# Substitutions in a minibinder against a PaaI family thioesterase

The target is a PaaI family thioesterase.

Target sequence: MLVEANELEALLRSLPFTRRLGIQVVELGDGTCTVRVPFKKHFERPGGIVSGDVYMTAADVAFWLAIKTFAGLEDASVTSQLNTAFLAAARREPIVCRATVLKRGRRVVYGVAECMAGERLLTHHTLSYMRP

Starting binder sequence: MNLIYQYGNKVYAKITAGDKTFYATIPIKSSKGDKQSFTYKLKDGYEYSFSGTPKYDEEFDEYEFPNIDDTLKKIN

Structure prediction before any mutation:
Amino acid sequence: MLVEANELEALLRSLPFTRRLGIQVVELGDGTCTVRVPFKKHFERPGGIVSGDVYMTAADVAFWLAIKTFAGLEDASVTSQLNTAFLAAARREPIVCRATVLKRGRRVVYGVAECMAGERLLTHHTLSYMRP
Amino acid sequence: MNLIYQYGNKVYAKITAGDKTFYATIPIKSSKGDKQSFTYKLKDGYEYSFSGTPKYDEEFDEYEFPNIDDTLKKIN
């Protein structure tokens, strides 16, 4: 692998948006990344449900980091498609998102991500990134 | 220039020197408000040292180091 978890965690904190989410890097593999998003009060919608944009952001970040495991820290690929199936909601609890790159194309990188709370599946995502 | 943040017992650093950028998460013992100094080995034989006084950032629930004295040098 071209990157280490401690490098990616510091990268996340260097960007205001991902710093606000408090995203933690839990596990890295070749083309895989698992992140944890701790619960924060401003994620909550009325009724105690974590906002849907948190799941989508966690998935996009996890997939973005998963690409860096084989493309390096300087990778400039960008999101071109993210599809989300909302299957269940988190309630004042952390989520864990695992992203897996399935195809390392010359122009397009494709894969999936899933957000979990404990063993409960919350969302399933498909993602495509465009290489410059 | 360089961004240094502390959350709990870790310091997160983005270090830019010329065309090189380093990212590191550095374990530390927790300290409250006092001046701190760290030396840490980076990739490619670089060593980073800094000192500064942490300041609590309520927006991010973290400490930042707004005024630091630092050096980056190549060991080998």

All structures and binding effects described here come from computation rather than measurement.

## Phe60Tyr

What does adding a hydroxyl to the binder's loop residue Phe60 do?

It is predicted to improve binding, and this design becomes the parent sequence, the basis for further substitutions. Both rings lie against the target's Arg19 and Arg20, as aromatic faces often do with arginine. The unchanged contacts leave the gain unexplained.

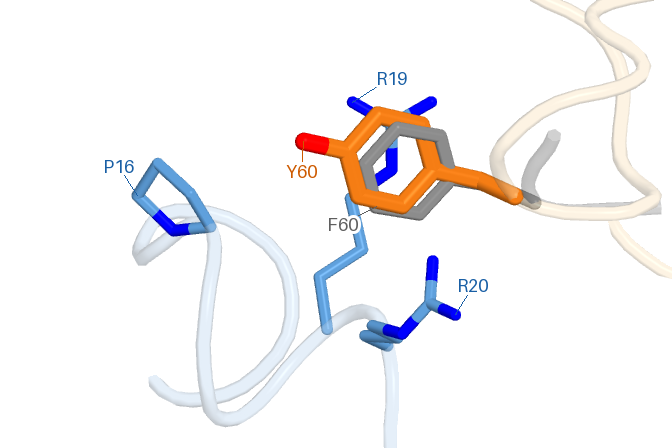
Phe60Tyr near the target's Pro16, Arg19 and Arg20, with the old side chain gray, the new one orange and target residues blue. Dashes in these pictures mark polar contacts in a single prediction; a bond that most other predictions lack is treated as absent in the text.

## Tyr5Phe + Thr25Phe

What if binder positions 5 and 25, on strands 1 and 3, both become phenylalanine?

Predicted binding is greatly impaired, with no reliable pose, so the parent sequence stays. Tyr5 lay against the target's Arg19 and hydrogen-bonded to it, while Thr25 bonded to the backbone of target Asn6. Both hydroxyls disappear and position 25 gains bulk, so the cause cannot be singled out.

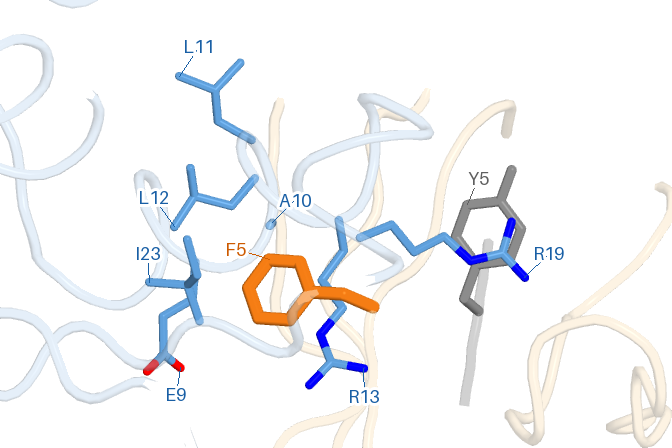
Tyr5Phe overlaid on the parent pose, near target Glu9, Arg13 and Arg19.

## Tyr12Glu + Lys14Tyr + Glu62Phe

How does the binder respond when strands 2 and 7 exchange rings and charges?

The trio is predicted to impair binding severely and is dropped. In the parent sequence, Tyr12 covers the target's Glu9, Ala10 and Arg13, Lys14 meets its Ser14, and Glu62 forms salt bridges with its Arg13 and Arg19. No dependable complex emerges. Losing the ring or the salt bridges could each contribute.

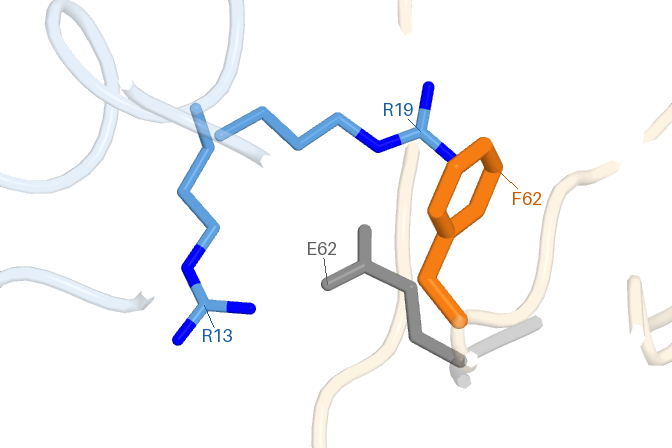
Glu62Phe overlaid on the parent pose, beside target Arg13 and Arg19.

## Tyr12Phe

What follows from removing only the hydroxyl of binder Tyr12?

Binding is predicted to be strongly impaired, and the parent sequence keeps tyrosine. The design has no trustworthy pose, although phenylalanine could in principle cover the same target residues, Glu9, Ala10 and Arg13. Tyr12 showed no hydrogen bond to the target, so its contacts do not explain the drop.

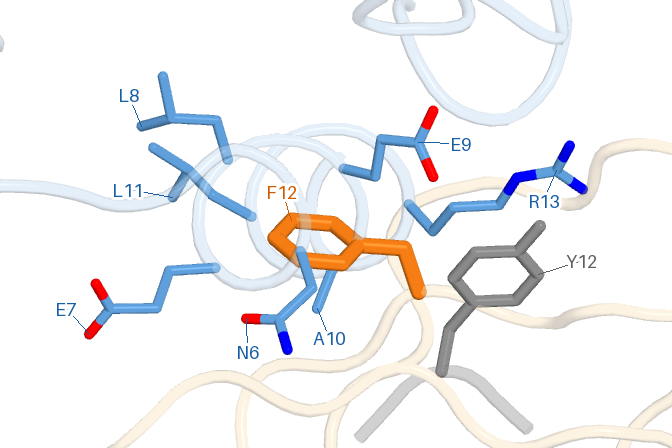
Tyr12Phe overlaid on the parent pose, near target Glu9, Ala10 and Arg13.

## Glu62Ala

What happens when binder Glu62 is trimmed to alanine?

This is predicted to impair binding sharply, leaving the pose uncertain, and is discarded. Alanine cannot form the salt bridges to the target's Arg13 and Arg19. Since nothing else changes, the carboxylate appears to be an important anchor.

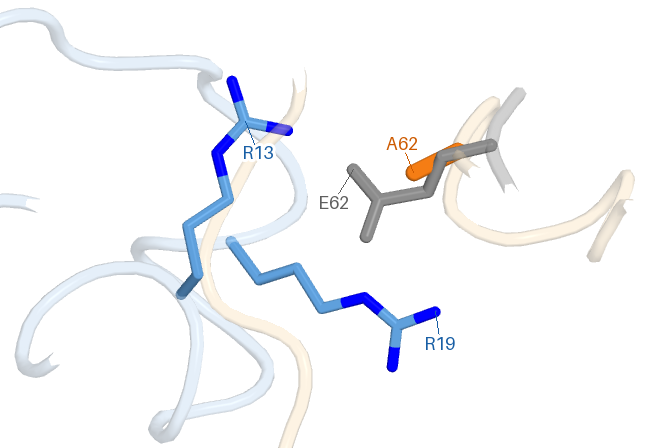
Glu62Ala overlaid on the parent pose, beside target Arg13 and Arg19.

## Tyr7Lys + Thr25Ser + Tyr60Phe

How does a design fare with lysine on strand 1, serine on strand 3 and phenylalanine back in the loop?

It is predicted to impair binding and is set aside. Binder Tyr7 rested against target Arg13, which Lys7 only grazes, perhaps because like charges repel. Ser25 still meets target Asn6, bonding backbone to backbone, and Phe60 keeps the contacts with target Arg19 and Arg20. Binder Lys43 gains a hydrogen bond to the backbone of target Leu2. No single substitution can be blamed.

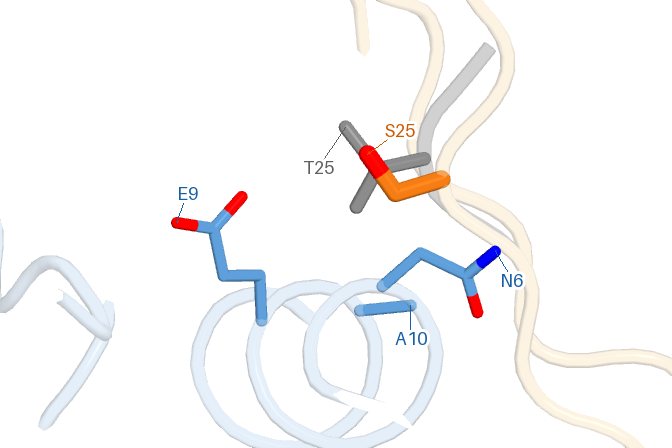
Thr25Ser near target Asn6, Glu9 and Ala10.

## Gln6Leu + Lys20Ile + Asn67Glu

What comes of changing three binder residues that make no stable contact with the target?

Predicted binding is heavily impaired, with no settled pose, and none is kept. Direct contacts offer no explanation. Replacing polar residues with hydrophobic ones on strands 1 and 3, or adding a loop charge, might disturb the binder's own structure.

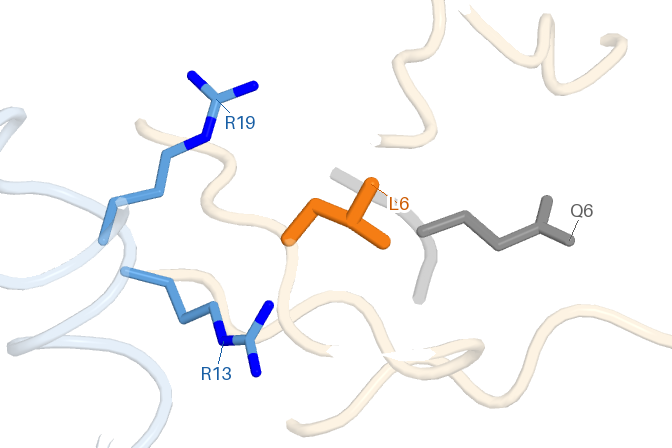
Gln6Leu overlaid on the parent pose, with target Arg13 and Arg19.

## Leu3Glu + Ala13Ser + Glu62Arg

What if the charge at binder position 62 is reversed while positions 3 and 13 turn polar?

The combination is predicted to impair binding greatly and is not retained. Binder Leu3 leaned on target Ser14, and binder Ala13 only brushed target Ala10. The design cannot be placed reliably. Arg62 would put a positive charge where glutamate paired with target Arg13 and Arg19, a plausible cause, though not an isolated one.

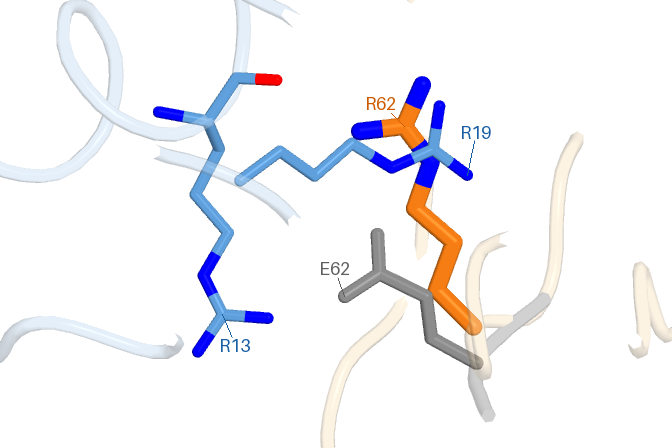
Glu62Arg overlaid on the parent pose, beside target Arg13 and Arg19.

## Tyr12Phe + Ile28Val + Tyr60Phe

What is the effect of phenylalanine at binder positions 12 and 60, together with a smaller loop residue at 28?

Together they are predicted to improve binding, giving a new parent sequence. Phe12 covers target Glu9, Ala10 and Arg13 as tyrosine did, and Phe60 stays against target Arg19 and Arg20. Position 28 makes no lasting target contact before or after, and binder Tyr7 loses its contact with target Arg13.

These contacts do not account for the gain. Tyr12Phe alone was predicted to impair binding strongly, so its effect seems to depend on the surrounding sequence.

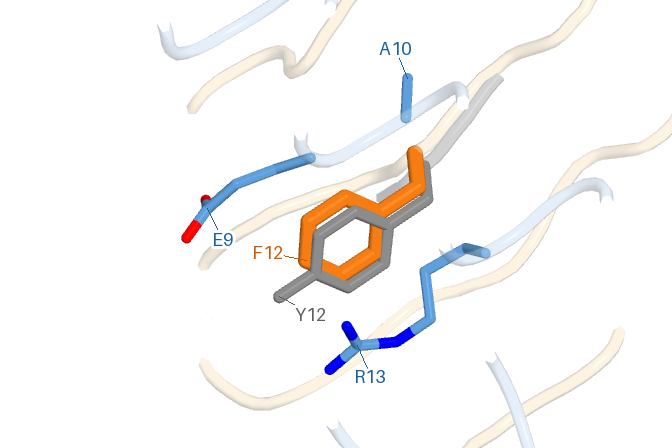
Tyr12Phe near target Glu9, Ala10 and Arg13.

## Thr25Val + Glu59Gln

How does the binder respond to losing the hydroxyl at 25 and the loop charge at 59?

A large impairment of binding is predicted, with no credible pose, so the parent sequence stands. Valine resembles threonine in shape but cannot make its side-chain hydrogen bond to the backbone of target Asn6. Glutamine gives up the salt bridge to target Arg20. This design cannot separate the two losses.

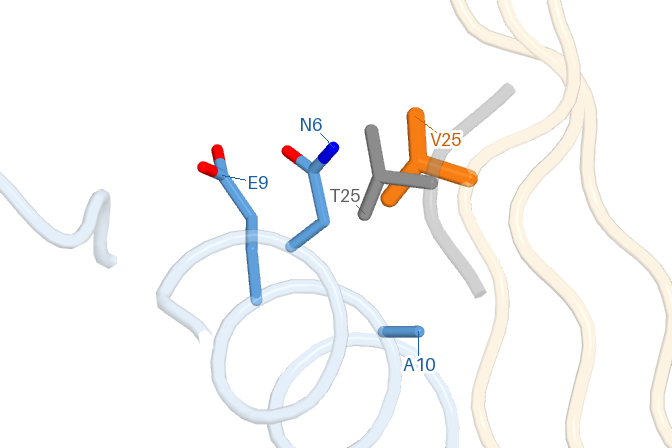
Thr25Val near target Asn6, Glu9 and Ala10.

## Leu3Met + Phe12Leu

What if binder positions 3 and 12 take different hydrophobic side chains?

The pair is predicted to impair binding severely and is dropped. Leu3 met target Ser14, and Phe12 spread across target Glu9, Ala10 and Arg13, but the new pose is unresolved. Leucine may cover that helix less well than a flat ring, though the more flexible methionine could also matter.

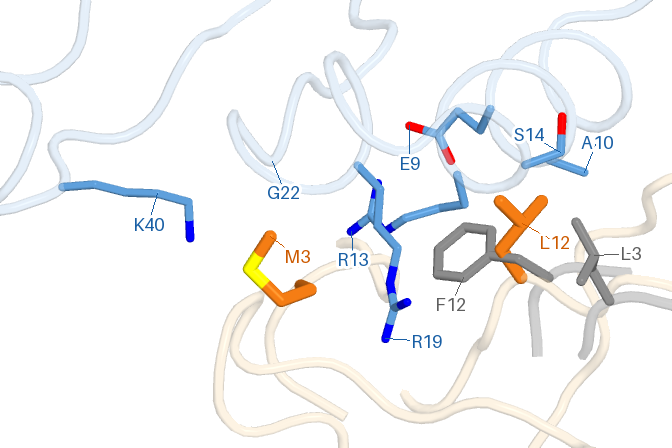
Phe12Leu and Leu3Met overlaid on the parent pose, near target Glu9, Ala10, Arg13 and Ser14.

## Leu3Phe + Ala24Lys + Glu59Asp

What results from enlarging binder residues 3 and 24 while shortening the acid at 59?

Modelled binding is greatly impaired, no dependable pose is found, and the parent sequence remains. Phenylalanine adds bulk where Leu3 met target Ser14. Lysine replaces an alanine that skimmed target Asn6 and Ala10, and aspartate has less reach toward target Arg20, the partner of Glu59. Crowding is possible, but the cause is unclear.

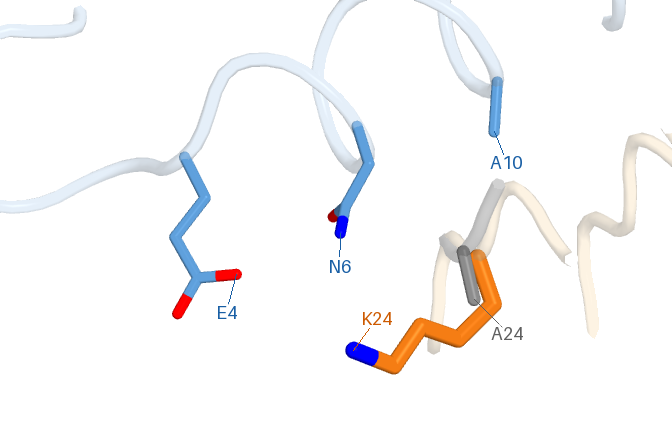
Ala24Lys near target Glu4, Asn6 and Ala10.

## Thr25Ser

What does removing just the methyl group of binder Thr25 do?

It is predicted to impair binding strongly, so threonine stays. Thr25 sat against target Asn6 and hydrogen-bonded to its backbone, whereas this design has no reliable pose. Threonine's branching may steady the strand and orient the hydroxyl. Ser25 kept a pose in an earlier combination, so the size of the penalty may depend on context.

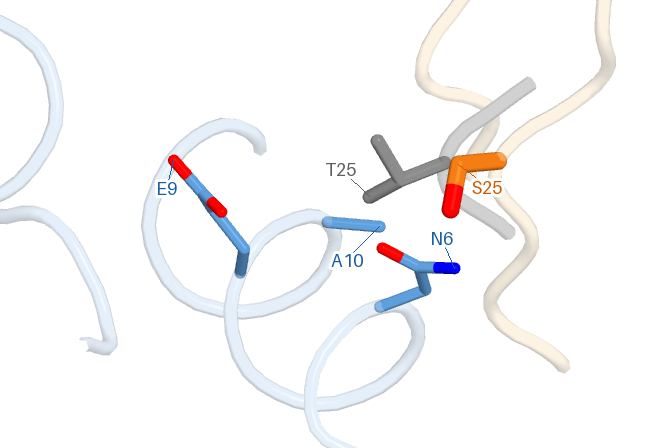
Thr25Ser near target Asn6, Glu9 and Ala10.

## Glu59Gln + Glu62Asp

What happens when the binder's acid at 59 is neutralized and the one at 62 is shortened?

The pair is predicted to improve binding greatly, and the design becomes the parent sequence. Asp62 keeps the salt bridges to target Arg13 and Arg19, while Gln59 gives up its bridge and only brushes target Arg20. Binder Tyr7 regains target Arg13, Thr25 adds a hydrogen bond to the backbone of target Ala10, and Phe60 reaches target Pro16.

The shorter acid may let the binder settle closer, though neither substitution is tested alone. The Glu59 salt bridge is evidently dispensable here.

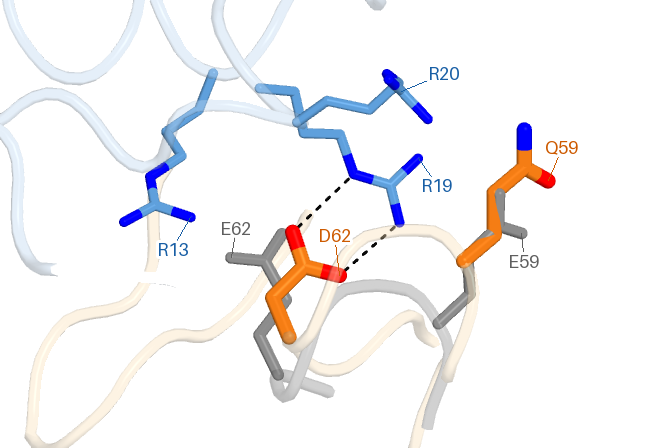
Glu62Asp and Glu59Gln beside target Arg13, Arg19 and Arg20.

## Tyr5Asp

What if binder Tyr5, which now lies against target Arg13 and Arg19, becomes an acid?

This is predicted to impair binding sharply and is discarded. Asp5 forms a salt bridge with target Arg13 but loses Arg19. Also gone are the contact of binder Tyr7 with target Arg13, the bond from Thr25 to target Ala10, and a salt bridge between binder Asp61 and target Lys40. The ring apparently supports the wider interface in a way the added charge cannot.

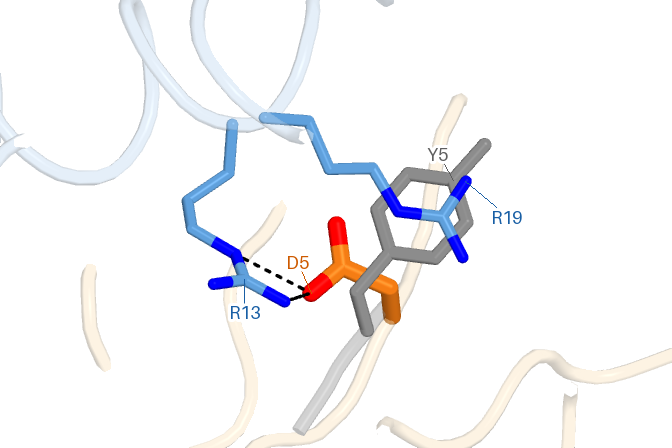
Tyr5Asp beside target Arg13 and Arg19.

## Tyr23Glu

How does glutamate fare in place of binder Tyr23 on strand 3?

Binding is predicted to be severely impaired, with no convincing pose, and tyrosine is retained. Its ring covered the target's Glu7, Ala10 and Leu11. Glutamate probably fits poorly because it covers less nonpolar surface and brings a negative charge near Glu7.

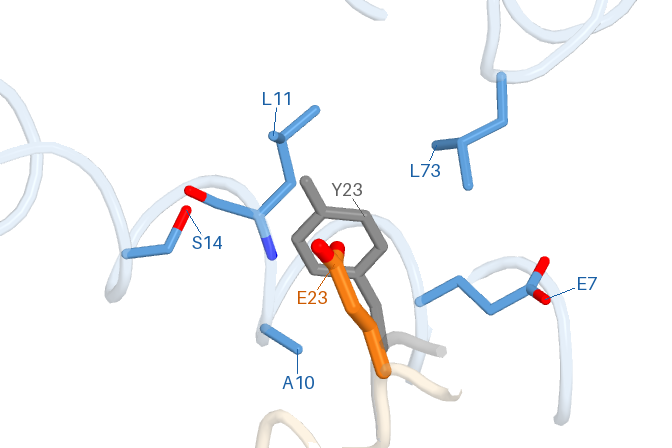
Tyr23Glu near target Glu7, Ala10 and Leu11.

## Tyr5Asp + Lys14Thr + Phe60Lys

What if binder rings 5 and 60 become charged residues and Lys14 is shortened?

The design is predicted to impair binding greatly, lacks a reliable pose and is not kept. Tyr5Asp was already costly alone. Threonine may fall short of target Ser14, which Lys14 reached, and Lys60 puts a positive charge where a ring lay on target Pro16, Arg19 and Arg20. Their separate effects are unknown.

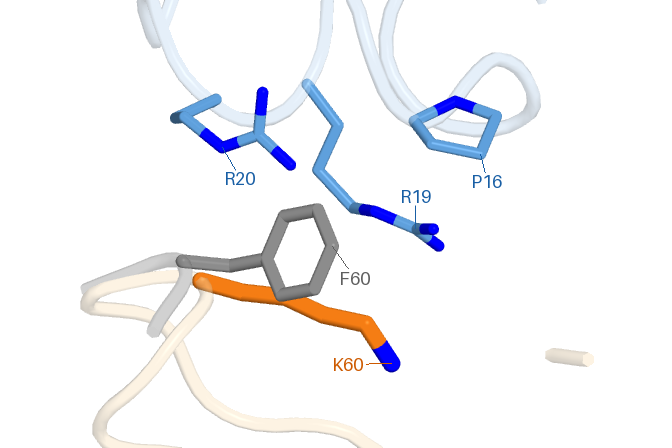
Phe60Lys near target Pro16, Arg19 and Arg20.

## The resulting binder

The best design carries Tyr12Phe + Ile28Val + Glu59Gln + Glu62Asp. It has a confidently modelled interface and is predicted to bind far better than the starting binder.

Final sequence: MNLIYQYGNKVFAKITAGDKTFYATIPVKSSKGDKQSFTYKLKDGYEYSFSGTPKYDEQFDDYEFPNIDDTLKKIN

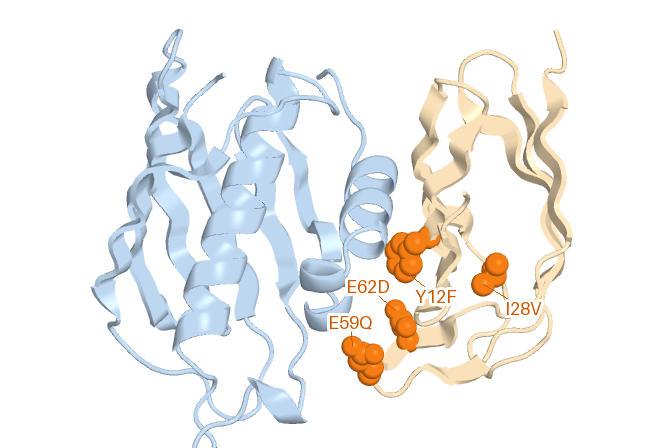
The final complex, with the target pale blue, the binder pale orange and side chains that differ from the start as orange spheres.

## What this target wants

The predictions favor a binder that lays aromatic rings along the target's helical surface from Asn6 to Arg20. Binder Tyr23 covers target Glu7, Ala10 and Leu11, and Phe12 covers Glu9, Ala10 and Arg13. Tyr5, Tyr7 and Phe60 lie against the target's arginines. At positions 12 and 60, the choice between tyrosine and phenylalanine may depend on the rest of the sequence.

They also favor an acid at binder position 62 to pair with target Arg13 and Arg19, best as aspartate alongside Gln59, and threonine at 25 to bond with the target backbone. Further salt bridges join binder Lys10, Lys43, Asp57 and Asp61 to target Glu9, Glu7, Arg19 and Lys40, respectively, though none is tested by substitution. Binder Leu3 and Lys14 meet target Ser14 and are changed only in combinations, all unfavorable.

The predictions argue against removing the acid at 62, replacing Thr25, or trading interface rings for charges, even when a new salt bridge results.